Q: The target is the thiamine biosynthesis protein ThiS from Bacteroidales: MKVFLNHQEICVGSRVTLRDLLAGRSMTGDGTSVAVNNRIVDKEEWRETFLANGDKVTVIKSVGIK

The starting nanobody, numbered sequentially along its chain, is: QVQLQESGGGLVQAGGSLRLSCAASGNIPSINYWGWYRQAPGKEREFVASIDIDGDTDYADSVKGRFTISRDNAKNTVYLQMNSLKPEDTAVYYCAVLILRRGPGGTVNDYWGQGTQVTVSS

Folding the sequences together gives this model.
């Protein structure tokens, strides 16, 4: 299936979670915010979030509040 | 509401240089990501370069060593210096930003400019 990562189309396998996508690209570090279809998905939910064909995934660094 | 305006495009000979600018205006919160993208006729839009809130940059392989992204936070403007231009760099170049809104039900919103044409002749 195909998803968009930061506005780039990429091919992924079936039954891929958000955690699987991010780990394969070394995007699981602290200070990272992740959204699926513009809604932020908290890190504890990444393993339970299955991607669908056409999903828009956005990964950005956030400014820490410290 | 954020508005983006690209400028600096035009016609240039192969081997030449252009500098693109993208200025953000409106009610501007902290911008978490600036990106340049391009789309040639009959092709899908592709990533060119990005700079994040920490100033870390990334580039598509096809432009590494030739293009440089930079920004001026005081002017809310990002730049793309394009050197050693090739005919295959011909495209409409788009600026995009990503803005994080934290909290329960938080979002990441994207805003796009209208694009500027770059044409590289042989």
């Amino acid at each position: 299936m195909k998803v968009f990562l930061n506005h780039q189309e990429i091919c992924v396998g079936s039954r891929v979670t958000l955690r699987d996508l991010l780990a394969g690209r070394s995007m699981t570090g602290d200070g990272t915010s992740v959204a699926v279809n513009n809604r932020i998905v908290d890190k504890e939910e990444w393993r339970e979030t299955f991607l669908a064909n056409g999903d828009k995934v956005t990964v950005i660094k956030s400014v820490g509040i410290k | 509401q954020v508005q983006l305006q690209e400028s600096g495009g035009g016609l240039v000979q192969a081997g030449g240089s252009l500098r693109l600018s993208c200025a953000a205006s409106g009610n501007i919160p902290s911008i978490n990501y600036w990106g340049w993208y391009r789309q040639a006729p009959g092709k899908e839009r592709e990533f060119v370069a990005s700079i994040d809130i920490d100033g870390d940059t990334d580039y598509a392989d096809s432009v590494k060593g030739r293009f440089t992204i930079s920004r001026d936070n005081a002017k809310n403007t990002v730049y793309l210096q394009m050197n050693s231009l090739k005919p295959e760099d011909t495209a409409v170049y788009y600026c995009a930003v990503l803005i994080l809104r934290r909290g329960p039900g938080g979002t990441v919103n994207d805003y796009w400019g209208q694009g500027t044409q770059v044409t590289v002749s042989s």

A: Every structure and binding outcome here comes from prediction, not measurement.

Q: Does the I53L mutant hold on to the target more tightly?

A: Seemingly not; its predicted grip stays similar. In CDR2, isoleucine and leucine alike only graze the target's Lys61 and Val63, so reshaping this side chain changes little. The starting design stays.

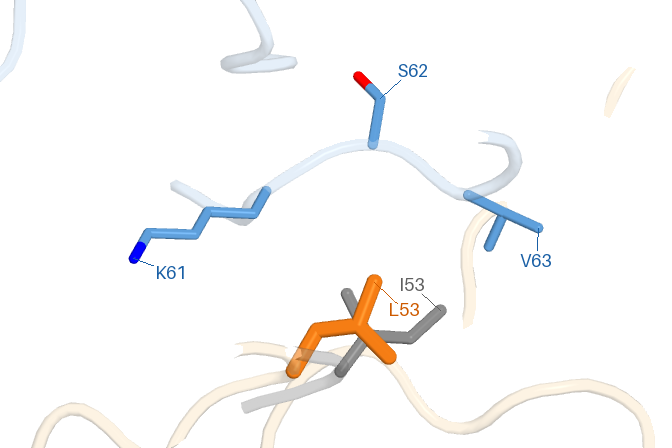
I53L beside the target's Lys61, Ser62 and Val63, with the old side chain gray, the new one orange and target residues blue. Only one of the repeated predictions is pictured each time, with dashes for its possible hydrogen bonds; some don't hold up in repeat predictions, and the text doesn't count them.

Q: True or false: L100M would cost the binder some binding.

A: False; predicted binding is retained, though the mutation is not adopted. In CDR3, Leu100 rests against the target's Ser33, Ile40 and Ser62. Methionine, also hydrophobic but more flexible, trades Ser33 for Ile60, while the binder's Val108 picks up Ile40. It looks like an even exchange.

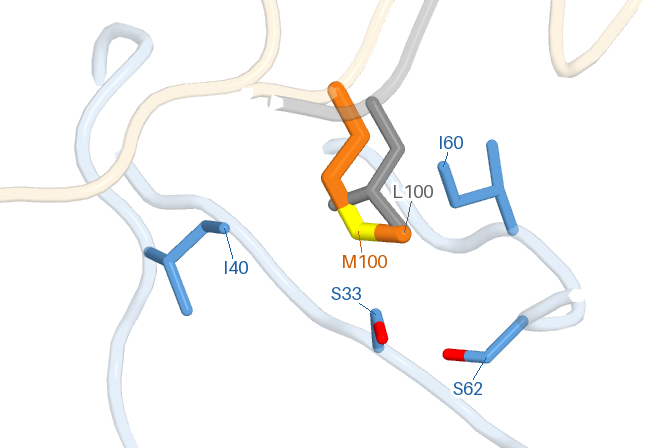
L100M with the target's Ser33, Ile40, Ile60 and Ser62.

Q: Would dropping L100T/R102Y from the panel mean missing a better binder?

A: No, drop it; predicted binding declines, and no reliable pose emerges. Threonine may be too short and polar to replace Leu100 against the target's Ile40. Arg102, also in CDR3, only skims the target's Ser62, Val63 and Ile65, but its mutation could contribute too.

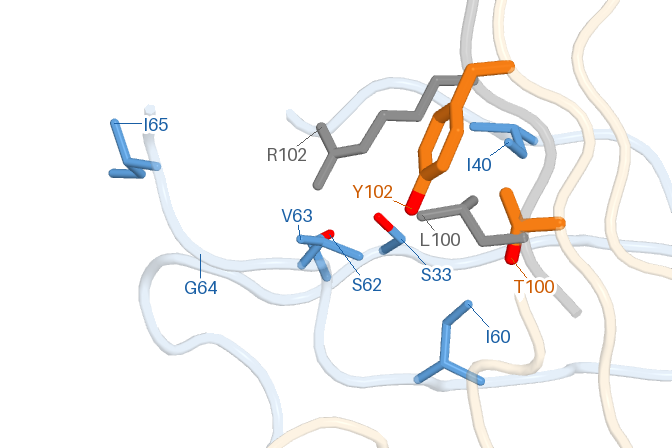
L100T/R102Y near the target's Ser33, Ile40, Ser62, Val63 and Ile65.

Q: What's the effect of N32Y/D54W/L100Q/G106V on binding?

A: Negative, and strongly so in the prediction, which finds no dependable pose. The mutant alters CDR1's Asn32, which hydrogen-bonds to the target's Lys61 backbone, and CDR3's Gly106, whose backbone pairs with the target's Ile40. It also makes position 100 polar and adds bulk in CDR2. No single mutation can be blamed.

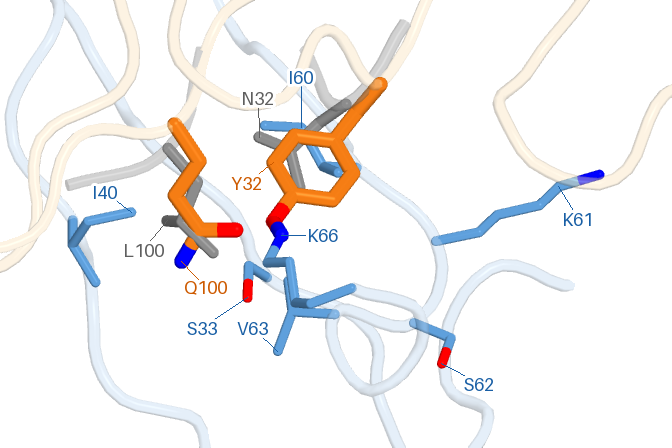
N32Y and L100Q with the target's Ser33, Ile40, Ile60 and Lys61.

Q: Does the N32F mutant lose affinity for the target?

A: Yes, predicted affinity is lost, and its placement is uncertain. Asn32 lies against the target's Ile60 while bonding to the Lys61 backbone. A phenylalanine ring cannot make that hydrogen bond and may be too large for the spot.

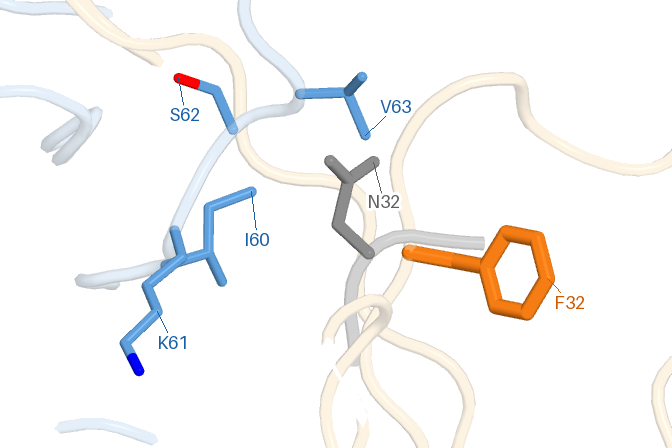
N32F laid onto the earlier pose, near the target's Ile60 and Lys61.

Q: Is binding preserved, improved, or reduced following Y33F/T107L?

A: Improved, by prediction, making this the best design so far. In CDR1, Tyr33 hardly reaches the target's Ile60, whereas Phe33 settles against Asn6. In CDR3, Thr107 contacts the target's Asn38, and Leu107 contacts Arg39 instead. The binder's Leu98 also gains Asn6, and its Asp54 gains Gly64 and Ile65. Broader packing may explain the gain, but the two mutations cannot be separated here.

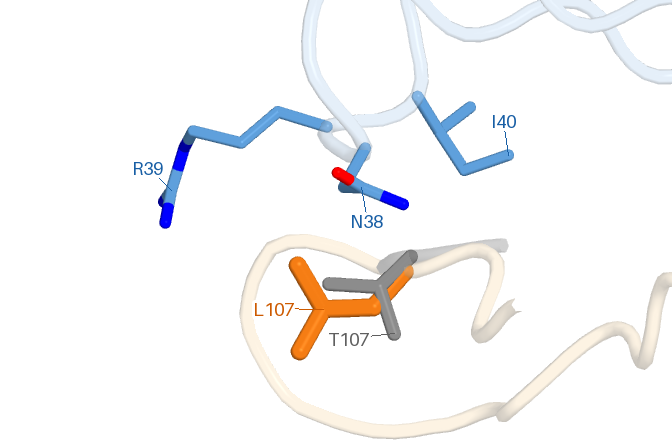
T107L with the target's Asn38, Arg39 and Ile40.

Q: Does the F33S mutant grip the target more tightly?

A: Seemingly not; its predicted grip loosens sharply, with no trustworthy pose. Serine removes the ring that lies against the target's Asn6, suggesting that this position needs a large packing surface.

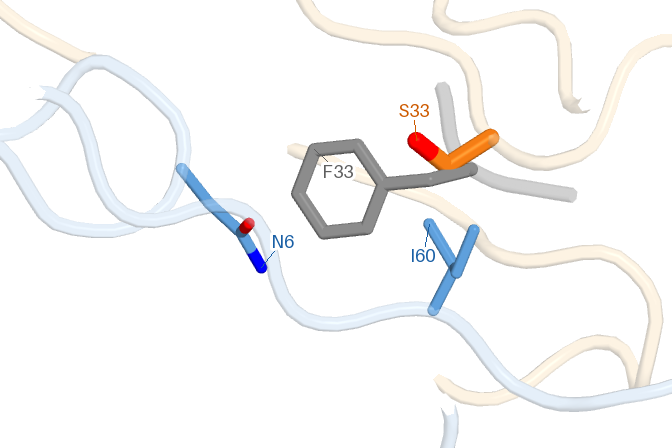
F33S with the target's Asn6 and Ile60.

Q: True or false: D52Q would cost the binder some binding.

A: False; it gains predicted binding and becomes the best design so far. CDR2's Asp52 forms a salt bridge with the target's Lys61. The longer, neutral glutamine gives that up, but hydrogen-bonds to the backbone of Val59 and Lys61 and packs against Ile60 and Lys61. Its amide can donate hydrogen bonds, unlike a carboxylate, which apparently outweighs both the lost charge and the binder's Asp54 letting go of Ile65.

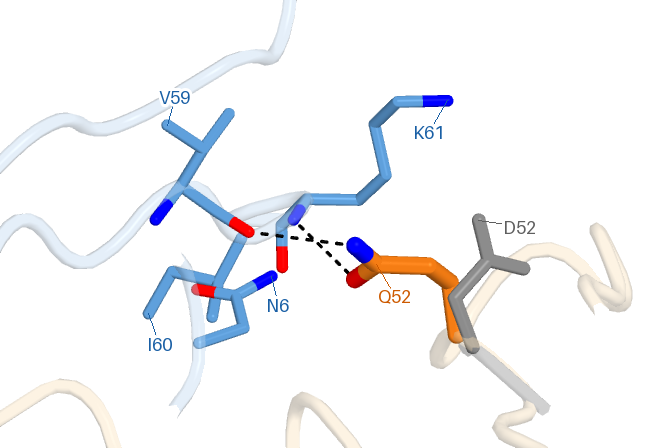
D52Q with the target's Val59, Ile60 and Lys61.

Q: Would dropping N32T/L98Y/G106A/L107W mean missing a better binder?

A: No, drop it; predicted binding declines. In CDR3, Tyr98 adds hydrogen bonds to the target's His7, and Ala106 adds packing on Ile40. However, Thr32 loses the bond to the target's Lys61 backbone, and Trp107 only brushes Arg39, where leucine packs. The binder's Leu100, Val108 and Asp110 also shed contacts, so the losses seem to outweigh the gains.

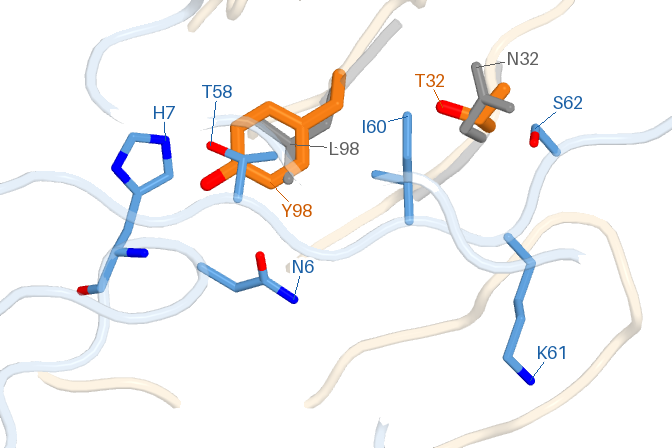
L98Y and N32T with the target's Asn6, His7, Thr58, Ile60 and Lys61.

Q: What's the effect of Q52I/L100I/R102K/V108P?

A: Negative: predicted binding falls steeply, and no convincing pose remains. Isoleucine cannot reproduce Gln52's hydrogen bonds. CDR3's Val108 packs against the target's Ala35, Thr58 and Ile60 and bonds through its backbone to Asn38, a pairing that proline, lacking a backbone NH, could disrupt. Both are plausible causes, but neither is isolated.

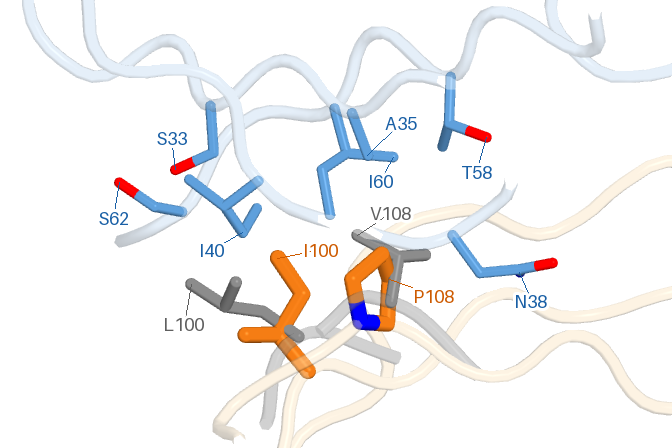
L100I and V108P laid onto the earlier pose, near the target's Ala35, Asn38, Ile40, Thr58 and Ile60.

Q: Does the F33Y/I53L/D54T/L107R mutant lose affinity?

A: Yes, predicted affinity is lost. Thr54 cannot keep the salt bridge that Asp54 now makes with the target's Lys61. Tyr33 loses the target's Ile60, Leu53 moves from Lys61 to Val63, and Arg107 moves from Arg39 to Asn38. The binder's Asn32 and Gln52 each lose a hydrogen bond too, so a weakened hold around Lys61 is a likely explanation.

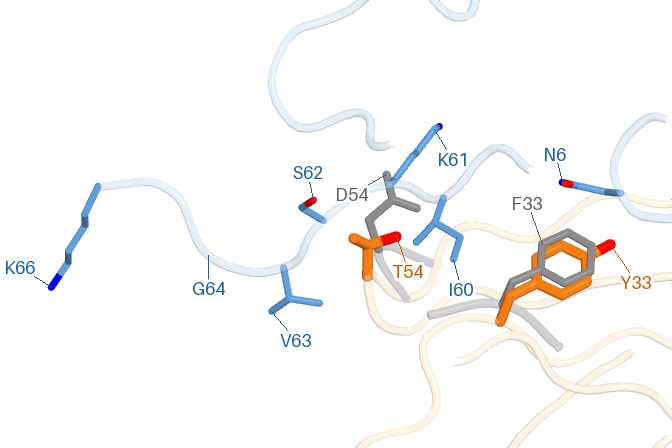
D54T and F33Y with the target's Asn6, Ile60, Lys61 and Val63.

Q: Is binding preserved, improved, or reduced following I53D/A96P/L100I/V108L?

A: Greatly reduced in the prediction, and the binder shifts position. Asp53 loses isoleucine's contact with the target's Lys61, Pro96 at the base of CDR3 makes no steady contact, Ile100 only grazes Ile40, and Leu108 loses Ile60. The binder's Asn32, Phe33 and Tyr37 lose contacts as well, so the damage appears widespread.

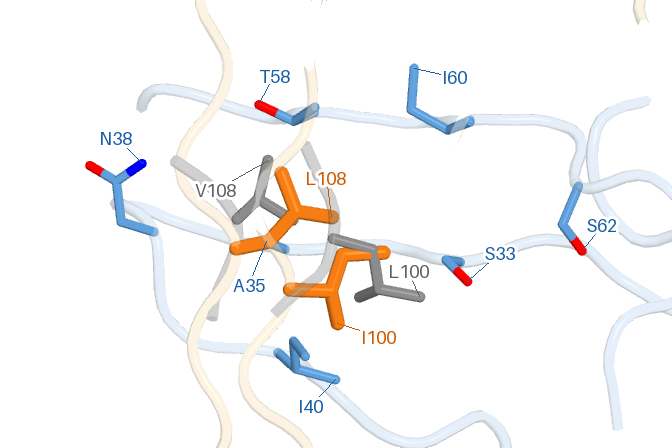
V108L and L100I with the target's Ala35, Asn38, Ile40, Thr58 and Ile60.

Q: Does the D58N/L100M/G106P/D110E mutant hold on more tightly?

A: Seemingly yes; its predicted grip tightens, making it the best design so far. CDR2's Asn58 hydrogen-bonds to the target's Gln8, where aspartate has no steady contact. Met100 keeps only the target's Ile60, Pro106 gives up the backbone bond to Ile40, and CDR3's Glu110 keeps His7 but loses the Lys56 salt bridge.

The pose shifts, and the binder's Leu107 now lies across the target's Ser33, Val34, Ala35, Ile40 and Ile60. Covering this largely hydrophobic patch may repay those losses and some packing lost elsewhere, though no one mutation can take the credit.

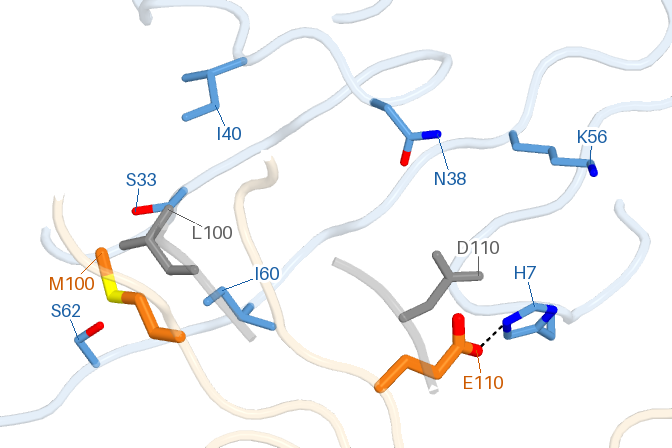
L100M and D110E with the target's His7, Ile40, Lys56 and Ile60.

Q: True or false: N32L would cost the binder some binding.

A: True; much of the predicted binding is lost, along with any reliable pose. Leucine is close to asparagine in size but cannot hydrogen-bond to the target's Lys61 backbone. That points to the amide, beyond mere fit, as what matters.

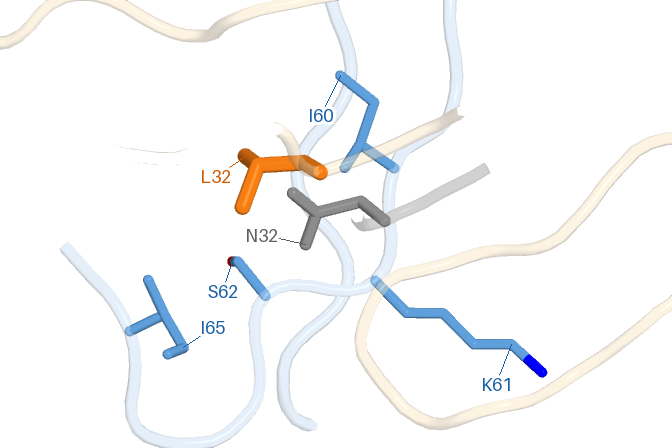
N32L near the target's Ile60, Lys61 and Ser62.

Q: Would dropping D54W mean missing a better binder?

A: No, drop it; predicted binding declines sharply, with no credible pose. Asp54 packs against the target's Lys61 and pairs with its charge. Tryptophan removes that salt bridge and may also crowd the loop.

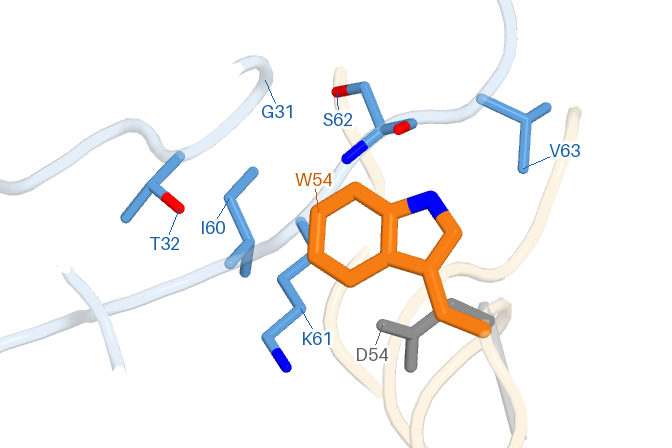
D54W laid onto the earlier pose, near the target's Lys61, Ser62 and Val63.

Q: What's the effect of F33S/Q52E/D56W/L107F?

A: Negative, heavily so by prediction, and the pose is unresolved. The mutant removes the ring against the target's Asn6, the amide bonded to the Lys61 backbone and CDR2's Asp56 salt bridge to Lys61, while enlarging the well-packed Leu107. F33S alone is damaging in an earlier design, so it may suffice here.

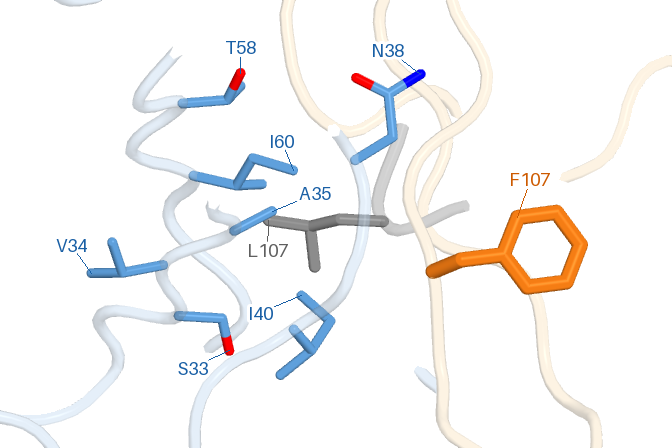
L107F with the target's Ser33, Val34, Ala35, Ile40 and Ile60.

Q: Does the F33Y mutant lose affinity?

A: No, predicted affinity is preserved, and Phe33 stays. Either ring packs against the target's Asn6, although with tyrosine the binder's Leu98 loses that contact. The ring seems to matter more than the hydroxyl.

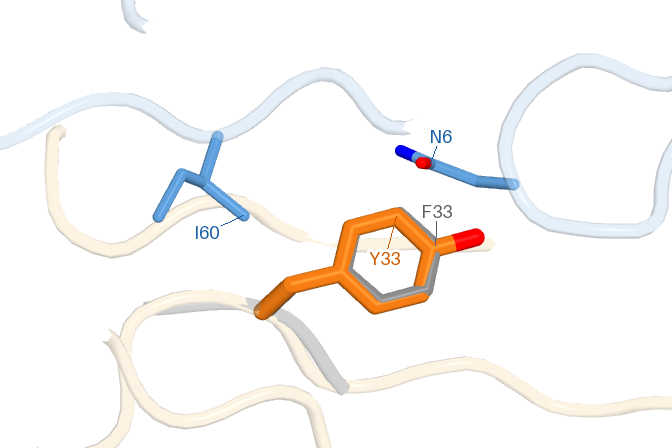
F33Y with the target's Asn6 and Ile60.

Q: Is binding preserved, improved, or reduced following L98I?

A: Greatly reduced, according to the prediction. Ile98 keeps leucine's contacts with the target's Asn6 and Ile60 and adds Thr58, and the binder's Glu110 gains a salt bridge with Lys56. Yet its Leu107 loses Ser33 and Val34, and its Ile53 loses Ser62. Branching nearer the backbone may unsettle CDR3, but the contacts do not fully explain so large a drop.

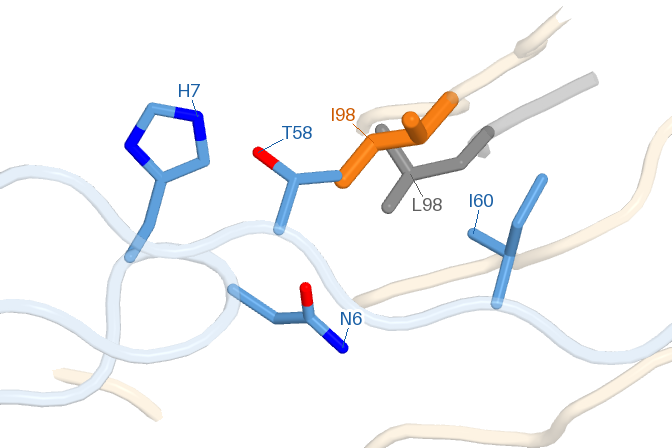
L98I with the target's Asn6, His7, Thr58 and Ile60.

Q: Which design is best overall?

A: The one carrying Y33F/D52Q/D58N/L100M/G106P/T107L/D110E, which has a confidently modelled interface and far better predicted binding than the start.

Its sequence is: QVQLQESGGGLVQAGGSLRLSCAASGNIPSINFWGWYRQAPGKEREFVASIQIDGDTNYADSVKGRFTISRDNAKNTVYLQMNSLKPEDTAVYYCAVLIMRRGPGPLVNEYWGQGTQVTVSS

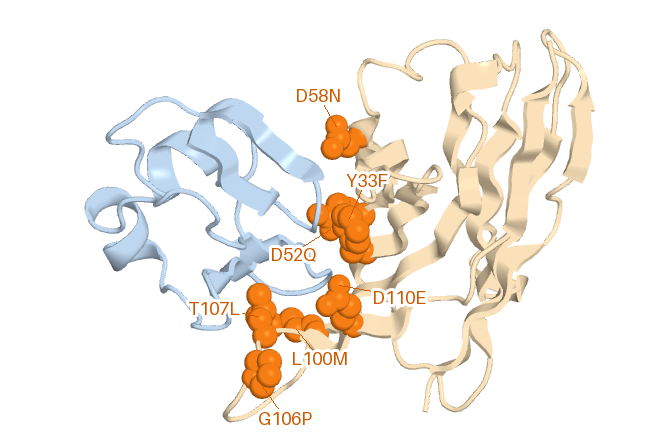
The final complex, with the target pale blue, the binder pale orange and side chains that differ from the start as orange spheres.

Q: What does this target want from a binder?

A: The predictions favor a polar hold on the target's Lys61, with amides at binder positions 32 and 52 bonding to its backbone, Asp54 and Asp56 meeting its charge, and Ile53 packing alongside. They favor aliphatic side chains on the target's Ile60 and its neighbors: leucine at 98 and 107, methionine or leucine at 100, and valine at 108. Around the target's Asn6, His7 and Gln8, they favor an aromatic ring at binder position 33, hydrogen bonds from Tyr37, Asn58 and Glu110, and packing from the framework's Phe47 and Trp112.

They disfavor hydrophobic replacements for the binder's Asn32, serine at 33, tryptophan at 54 and even the seemingly mild change from leucine to isoleucine at 98.